What surface does this binder cover? It is a patch of the target where tyrosines and a tryptophan lie among positively charged arginines and lysines, spread over helices, strands and loops. The target is a DNA-binding PadR family transcriptional regulator, or perhaps one domain of it, and the binder is a 70-residue minibinder. Every structure and every effect on binding described here is computed by a prediction model, not measured in a laboratory.

Target sequence: MKDDTTESGDAHSCDPAGNPAHFPSTVAPPADEDPTLATHEQELRRGTVVFASLVACRSPQYGYSLLSTLTEAGIPTEANTLYPLLRRLEKQGLLTAEWNTEQTRPRKYYTVTDKGAEVADRLHSHWLALNSSITTLWKEGTR

Starting binder sequence: SSDEEAVRAARELLERLGRETKDPRIARRVERALRRLEGFPKEGREDLIEQVADQPDPEQALEVLEALAQ

Structure prediction before any mutation:
Amino acid sequence: MKDDTTESGDAHSCDPAGNPAHFPSTVAPPADEDPTLATHEQELRRGTVVFASLVACRSPQYGYSLLSTLTEAGIPTEANTLYPLLRRLEKQGLLTAEWNTEQTRPRKYYTVTDKGAEVADRLHSHWLALNSSITTLWKEGTR
Amino acid sequence: SSDEEAVRAARELLERLGRETKDPRIARRVERALRRLEGFPKEGREDLIEQVADQPDPEQALEVLEALAQ
Repeated sequence: MKDDTTESGDAHSCDPAGNPAHFPSTVAPPADEDPTLATHEQELRRGTVVFASLVACRSPQYGYSLLSTLTEAGIPTEANTLYPLLRRLEKQGLLTAEWNTEQTRPRKYYTVTDKGAEVADRLHSHWLALNSSITTLWKEGTR
Repeated sequence: SSDEEAVRAARELLERLGRETKDPRIARRVERALRRLEGFPKEGREDLIEQVADQPDPEQALEVLEALAQ
């Protein structure tokens, strides 16, 4: 069996080191498509969204501008999560809201209250403490 | 009220789409969406209607409202 139909293709596959890197198995795609991991990543992120939203609303934000702001800060969230959160934070007195109807597109703008800023400061301190605790556990687990 | 302003903003966005579209399927969807917006529960749904009104373009607003109505 000496059909040299492989010599032109083999010139491309004459990268002997590329063969193992080019063997994606028939297994499922990477973990970023795993619904179990995605669920836990969302849960991990959930508590930080409150803090991040209060901080970002030191400047007036409407819902879509806040989505963009959080994404640029590396804390992307879903609209289906953020809009109910904004209403809840407003009801709790942590955000205040005002409709701006002076523009072509009326929008509801949220701004952090003094109470909301105090809560954000407390959440920041708690996050630092949690981060320290998790880092300690992580280092012990990788021994 | 804040709920009434959210409904008004969403309605205006959808009405503009209905006036500007040349696609009769979109026009029928807009008509249905506007009727649905009138019947939407008034309490507890401001956040959902606000999301509709905030969409970058009117076709997104239509799609979001249709999804929320399901």

How does the starting binder sit on that patch? Its first helix rests Glu5, Ala6 and Ala9 against target Trp99 and Leu13 against target Arg105, while Ser2 hydrogen-bonds to target Trp99 and Lys108. In its third helix, Glu46 forms salt bridges with target Arg87 and Lys108, Glu50 hydrogen-bonds to target Tyr110, and Asp47 and Gln51 lie against target Tyr83. Asp54 hydrogen-bonds to target Tyr83 and to the backbone of target Gly63. The backbones of binder Ala53 and Gln55 bond to target Arg105, and that of Asp54 to target Arg107.

How do E5Q, in the binder's first helix, and G39R, in its second, alter the interaction with the target? They are predicted to enhance it, and both substitutions carry forward into the running best. Gln5 lies against target Trp99 just as Glu5 does, and residue 39 has no steady target contact before or after. Binder Glu46 even loses its salt bridges with target Arg87 and Lys108, so the contacts do not explain the gain.

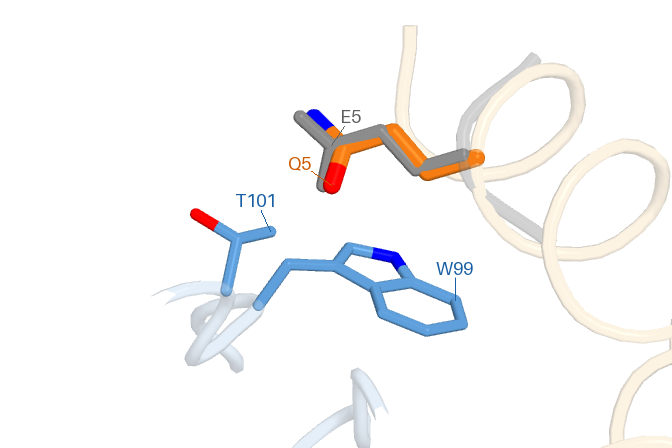
Close-up of E5Q, with the old side chain in gray, the new one in orange, and target Trp99 and Thr101 in blue. Dashes in these pictures mark polar contacts in a single prediction; the text goes by what most predictions agree on, which may be fewer bonds.

Imagine a version of this binder that differs from the running best only by E50Q and D54N, both in the third helix. How would its affinity compare? Far lower, by prediction, so the running best stands. There, Glu50 hydrogen-bonds to target Tyr110, while the side chain of Asp54 bonds to target Tyr83 and to the backbone of target Gly63 and Tyr64. The mutant has no dependable predicted placement. Both substitutions remove a negative charge with little change in shape, and that charge probably matters beside so many arginines and lysines.

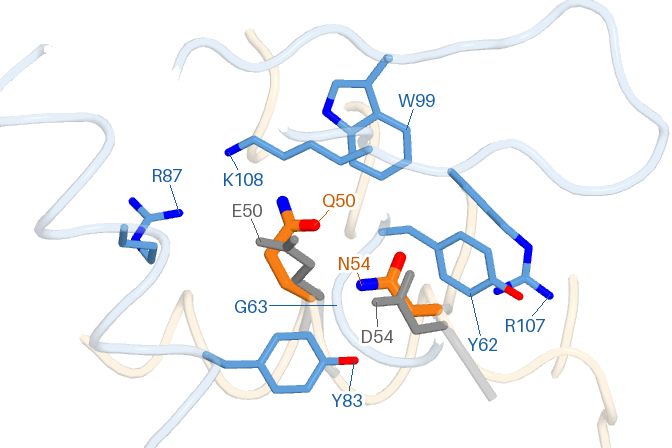
Close-up of E50Q and D54N, the mutant laid onto the earlier design's pose, with target Tyr83, Arg87, Arg107 and Lys108 among the residues drawn.

Do S2I, at the start of the first helix, and E50V and D54Q, in the third, leave the binder binding better or worse than the running best? Far worse, according to the prediction, and none is kept. Ser2 hydrogen-bonds to target Trp99 and Lys108, and Glu50 and Asp54 hold target Tyr110 and Tyr83. The model cannot place the mutant reliably. Ile and Val cannot hydrogen-bond through their side chains, a likely part of the loss, though the three substitutions are not separated.

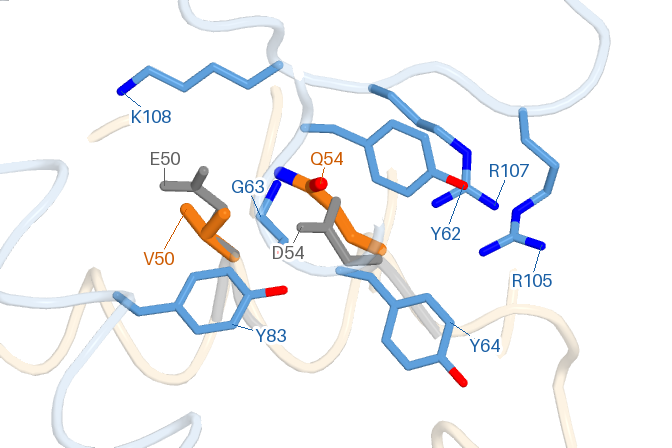
Close-up of E50V and D54Q, the mutant laid onto the earlier design's pose, with target Gly63, Tyr83, Arg107 and Lys108 among the residues drawn.

True or false: relative to the running best, E50G, Q51L and A53E, all in the third helix, would favor binding? False; they are predicted to disfavor it strongly, and the running best is unchanged. Gln51 rests against target Ala79 and Tyr83, and the backbone of Ala53 bonds to target Arg105. With all three replaced, no trustworthy pose emerges. Gly has no side chain to stand in for Glu50 at target Tyr83 and Tyr110, which may contribute.

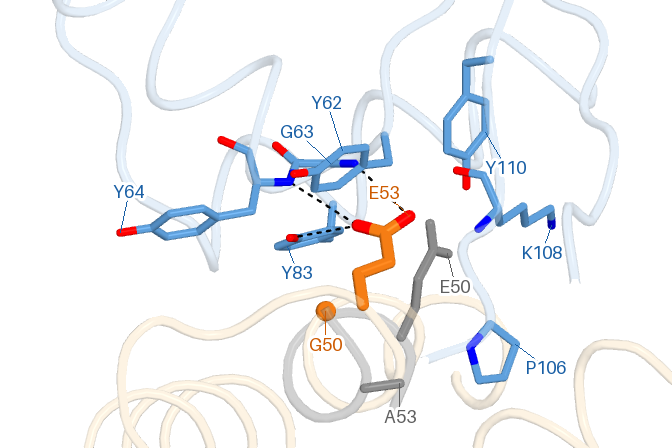
Close-up of E50G and A53E, with target Tyr64, Tyr83, Lys108 and Tyr110 among the residues drawn.

Weaker or stronger: the binder with K42R, in the second helix, and E46F and L48A, in the third? Far stronger, by prediction, and all three substitutions join the running best. Residues 42 and 48 make no steady target contact before or after. Phe46 lies against target Arg87, as Glu46 does before it. Meanwhile binder Glu50 gains a salt bridge with Arg87, though it no longer rests against target Tyr110. Perhaps the uncharged Phe leaves Arg87 freer to pair with Glu50, but the three substitutions are not tested apart.

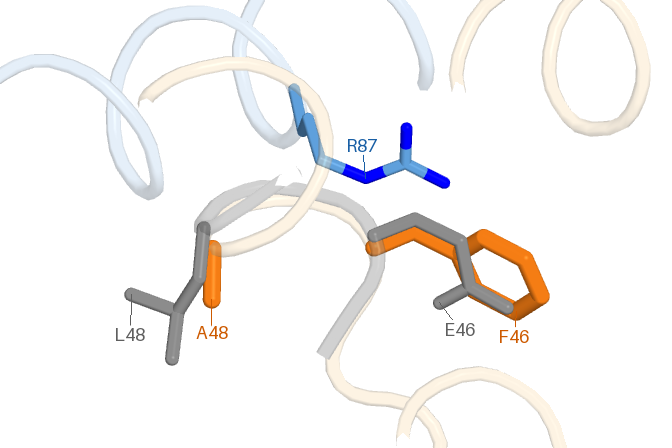
Close-up of E46F and L48A, with target Arg87 drawn.

How do S2G, in the first helix, and D54H, in the third, alter the interaction between binder and target? They are predicted to diminish it severely, so neither is kept. Ser2 bonds to target Trp99 and Lys108 through its side chain, which Gly lacks, and to Trp99 through its backbone. Asp54 bonds to target Tyr83 and to the backbone of target Gly63 and Tyr64. The mutant's placement is too uncertain to read. His lacks the negative charge of Asp, a plausible handicap near target Arg107.

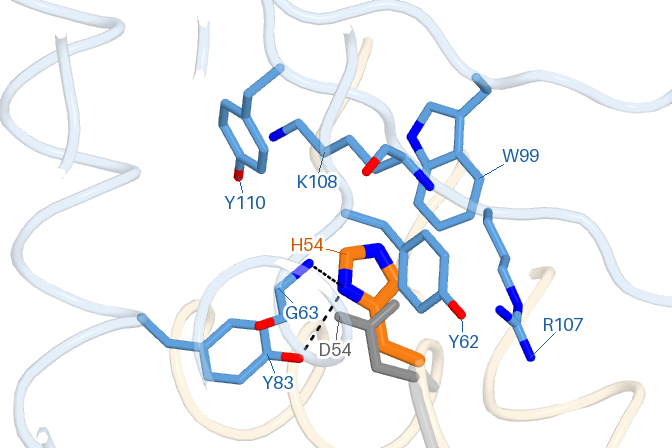
Close-up of D54H, with target Gly63, Tyr83, Arg107 and Lys108 among the residues drawn.

Imagine a binder that differs from the running best only by E50N, in the third helix, and P56Y, in the loop after it. How would its affinity compare? Much lower, as modelled, and the running best holds. Glu50 forms salt bridges with target Arg87 and Lys108; Asn50 keeps only light contact with target Tyr83, Lys108 and Tyr110. Tyr56 does settle against target Arg105, where Pro56 has only a slight touch, yet the whole pose shifts. The neutral Asn cannot form those salt bridges, which probably hurts.

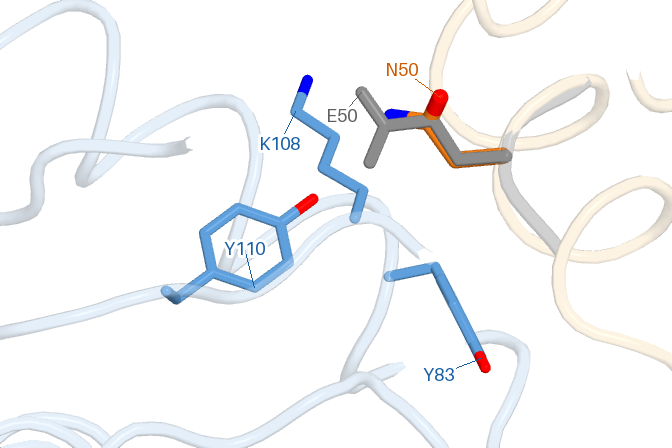
Close-up of E50N, the old binder laid onto the new pose, with target Tyr83, Lys108 and Tyr110 drawn.

Do Q5E and A9E, both in the first helix, leave the binder binding better or worse than the running best? Far worse, in the model's estimate, and neither is adopted. Gln5 and Ala9 both rest against target Trp99, and with two Glu residues there the pose becomes unreliable. Glu9 is larger than Ala and charged, probably a poor fit against an aromatic ring. Q5E restores the starting residue, but its own share of the loss is unknown.

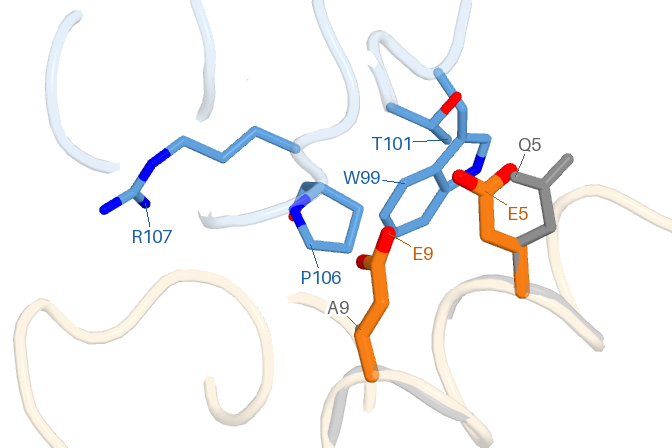
Close-up of Q5E and A9E, the mutant laid onto the earlier design's pose, with target Trp99, Thr101, Pro106 and Arg107 drawn.

True or false: relative to the running best, L13I, in the first helix, and D54A, in the third, would favor binding? False; the prediction is far weaker binding, and the running best stays. Ile13 has only a light touch on target Arg105, where Leu13 lies firmly. Ala54 still rests against target Tyr83 but loses the hydrogen bonds of Asp54 to Tyr83, Gly63, Tyr64 and Arg107. A new hydrogen bond from binder Gln51 to target Asn80 does not make up for this. Ala has no polar group to replace those of the Asp side chain, a likely factor.

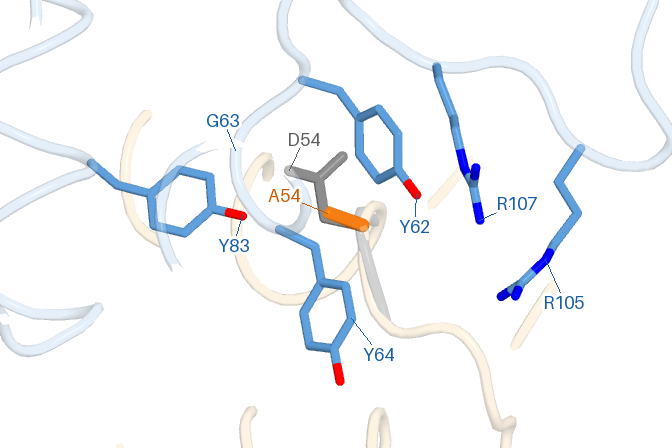
Close-up of D54A, with target Gly63, Tyr64, Tyr83 and Arg107 among the residues drawn.

Weaker or stronger: the binder with D3E, in the first helix, and D47A, in the third? Neither; predicted binding is about equal, and the running best is retained. Glu3 keeps the salt bridge that Asp3 makes with target Arg87, as expected when the charge is preserved. Ala47 still lies against target Tyr83 and Pro84. Binder Asp54 also gains a salt bridge with target Arg107, without a clear predicted benefit.

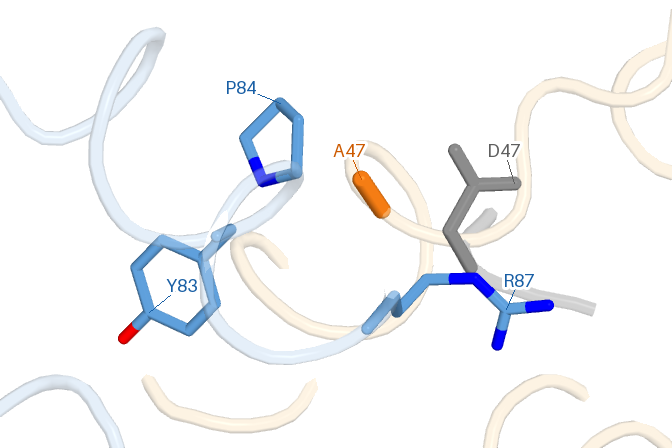
Close-up of D47A, with target Tyr83, Pro84 and Arg87 drawn.

How do Q5W and A6F, in the first helix, and E50Y, in the third, alter the interaction? They are predicted to diminish it greatly, and none carries forward. Gln5 and Ala6 rest against target Trp99, while Glu50 pairs with target Arg87 and Lys108. The mutant gives no pose worth trusting. Phe is much bulkier than Ala and may not fit where residue 6 meets Trp99, though the trio cannot be untangled.

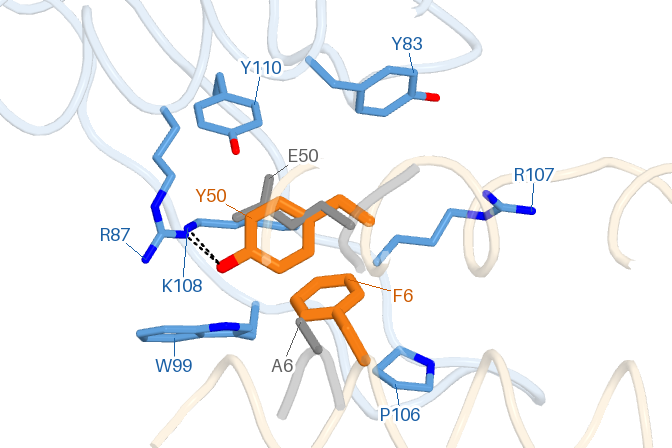
Close-up of A6F and E50Y, with target Tyr83, Arg87, Trp99 and Lys108 among the residues drawn.

Imagine a binder that differs from the running best only by Q5F, in the first helix, and E50Y and D54F, in the third. How would its affinity compare? Far lower, by prediction, so the running best remains. The binder adopts a different pose: Phe5 loses target Trp99, Tyr50 lies against target Tyr64, Leu67, Ala79 and Tyr83, and Phe54 against target Ala79, Asn80, Tyr83 and Pro84. These are ample greasy contacts, but the mutant gives up two negative charges, which may be why they do not compensate.

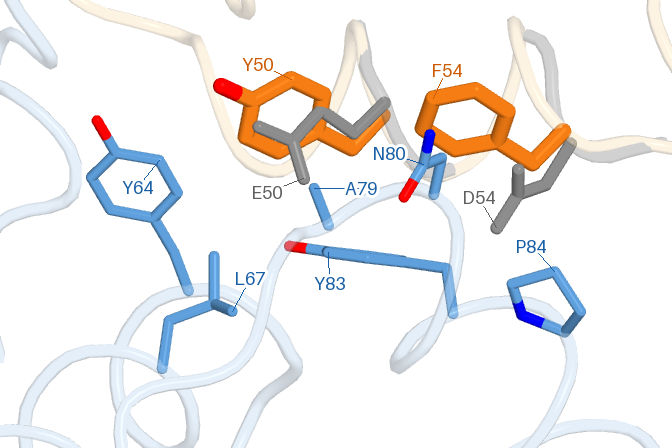
Close-up of E50Y and D54F, the old binder laid onto the new pose, with target Tyr64, Leu67, Ala79 and Tyr83 among the residues drawn.

Do Q5Y and L13E, both in the first helix, leave the binder binding better or worse than the running best? Far worse, the model predicts, and neither is kept. Tyr5 touches target Trp99 and Thr101, and Glu13 still lies against target Arg105. Binder Glu50 gains contact with target Tyr110, but Ala9 loses Trp99. The bulk of Tyr may push Ala9 away, yet the contacts do not account for so large a drop.

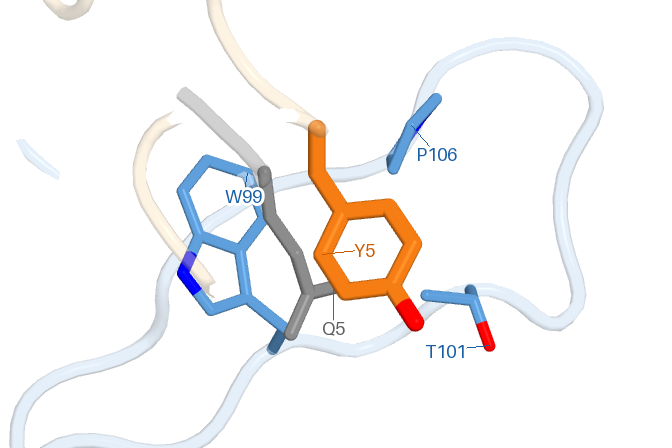
Close-up of Q5Y, with target Trp99, Thr101 and Pro106 drawn.

True or false: relative to the running best, Q5M, in the first helix, and E50D, in the third, would favor binding? False; binding is predicted to be about unchanged, and the running best stands. Met5 lies against target Trp99 and Pro106. Asp50 keeps the salt bridges with target Arg87 and Lys108 but loses the hydrogen bond to target Tyr110. Keeping the negative charge is a plausible reason the mutant holds up.

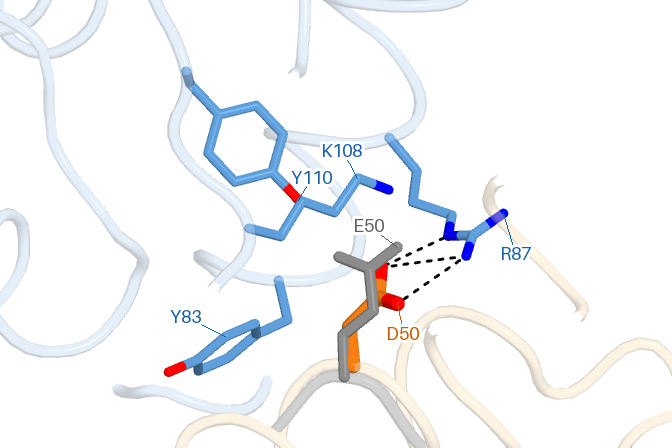
Close-up of E50D, with target Tyr83, Arg87, Lys108 and Tyr110 drawn.

Weaker or stronger: the binder with S2R, in the first helix, and D47V, in the third? Far weaker, by prediction, and the running best is unaltered. Ser2 hydrogen-bonds to target Trp99 and Lys108, and Asp47 lies against target Tyr83 and Pro84. The mutant cannot be placed with confidence. Arg2 would bring a positive charge towards Lys108, a likely source of repulsion.

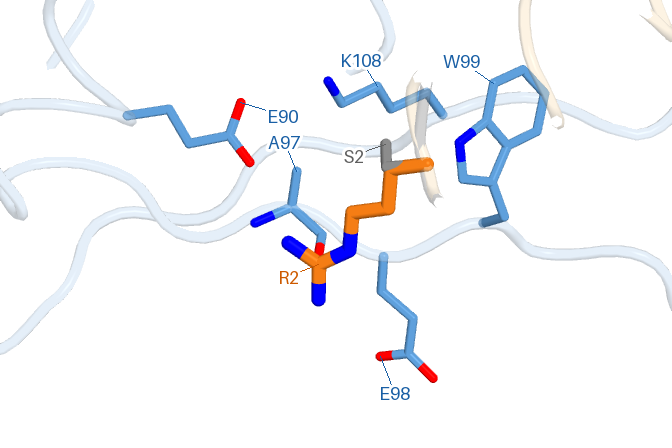
Close-up of S2R, the mutant laid onto the earlier design's pose, with target Glu90, Glu98, Trp99 and Lys108 among the residues drawn.

How do P41A, in the second helix, and D57T, in the loop after the third, alter the interaction? They are predicted to enhance it, and both enter the running best. Neither position has a steady target contact before or after. Binder Asp54 gains a salt bridge with target Arg107, but the same bridge appears with D3E and D47A without a predicted gain, so the contacts leave this improvement largely unexplained.

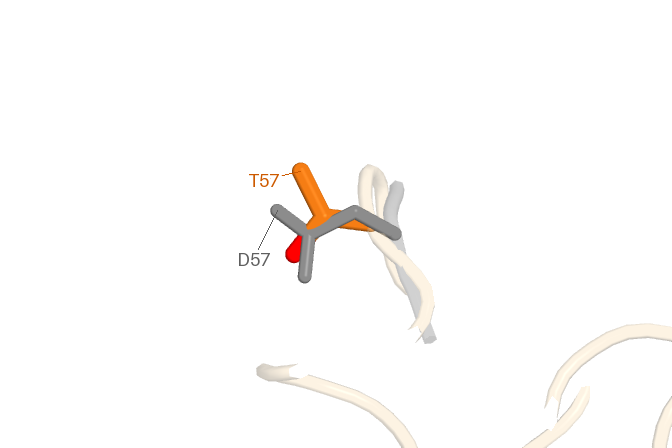
Close-up of D57T, with no target residue close enough to be drawn.

Imagine a binder that differs from the running best only by L13G, in the first helix, and E50M and A53G, in the third. How would its affinity compare? Far lower, as predicted, and none is carried on. Leu13 lies against target Arg105, Glu50 pairs with target Arg87 and Lys108, and the backbone of Ala53 bonds to Arg105. No reliable pose survives their replacement. Gly tends to loosen helices, which may contribute.

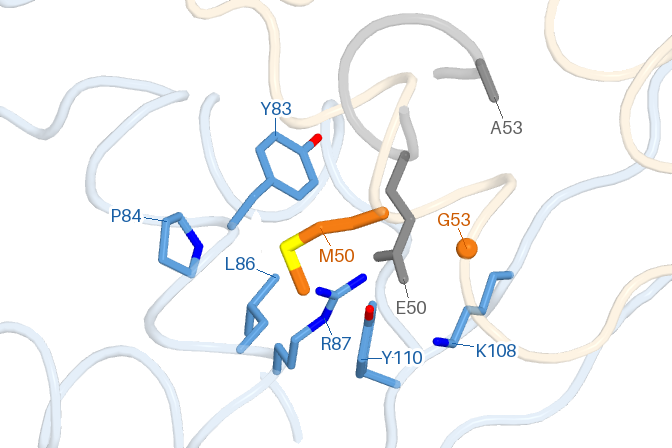
Close-up of E50M and A53G, with target Tyr83, Arg87, Lys108 and Tyr110 among the residues drawn.

Do R16E, in the first helix, and L65I, in the fourth, leave the binder binding better or worse than the running best? Neither; predicted binding looks about equal, and the running best is kept. Glu16 gains a salt bridge with target Arg105, as opposite charges allow, while the backbone of binder Gln55 loses its hydrogen bond to the same residue. Perhaps the two roughly cancel. Residue 65 has no steady target contact either way.

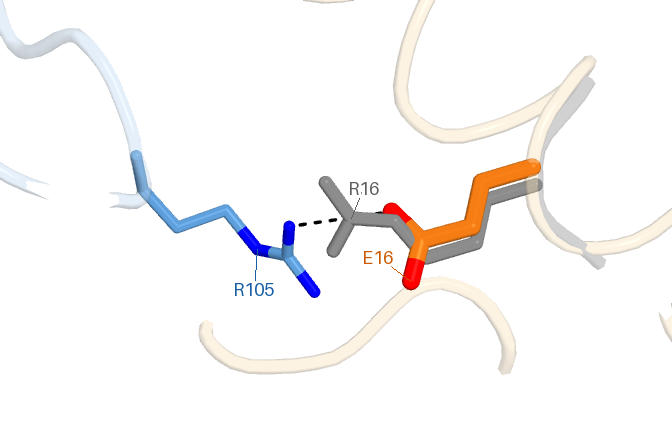
Close-up of R16E, with target Arg105 drawn.

Which design is the overall best? It is the mutant that added P41A and D57T, which also carries E5Q, G39R, K42R, E46F and L48A. It is predicted to bind far better than the starting binder.

Final binder sequence: SSDEQAVRAARELLERLGRETKDPRIARRVERALRRLERFAREGRFDAIEQVADQPTPEQALEVLEALAQ

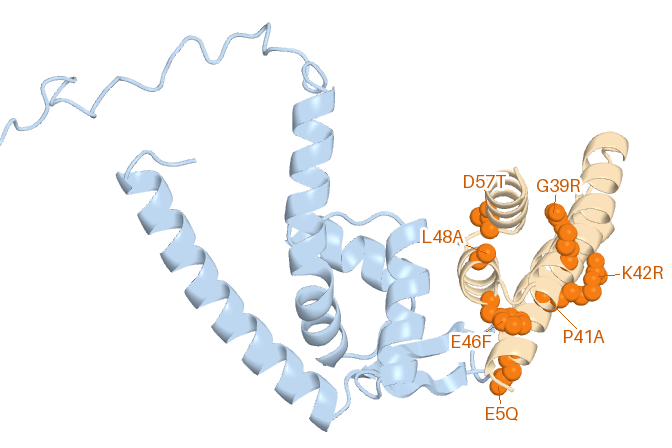
The whole final complex, with the target in pale blue, the binder in pale orange, and the side chains that differ from the start as orange spheres.

What does this target want from a binder? The predictions favor negative charge on the third helix, facing the target's arginines and lysines. At position 50, Asp holds up beside Q5M, while every mutant with an uncharged residue there fares far worse. At position 54, every replacement of Asp tried comes with a large predicted loss. Those substitutions always arrive in company, so the pattern is suggestive rather than proven. At position 3, either acid serves, pairing with target Arg87.

What suits target Trp99? Small Ala at positions 6 and 9, and an uncharged, non-aromatic side chain such as Gln or Met at position 5, look safest; the mutants with aromatic residues at 5 or 6, or Glu at 9, all do badly. Ser2 and Leu13 also seem worth keeping, since every mutant that changes either one is predicted to be far worse, again with other substitutions present. Phe46 against target Arg87 belongs to the most helpful group, though its own share is unknown.

What is best avoided? Trading the acids at 50 and 54 for neutral or greasy residues, bringing positive charge to position 2, and adding bulk beside Trp99. And a new contact is no guarantee: several mutants gain one without any predicted improvement, while some helpful substitutions sit where they touch nothing on the target.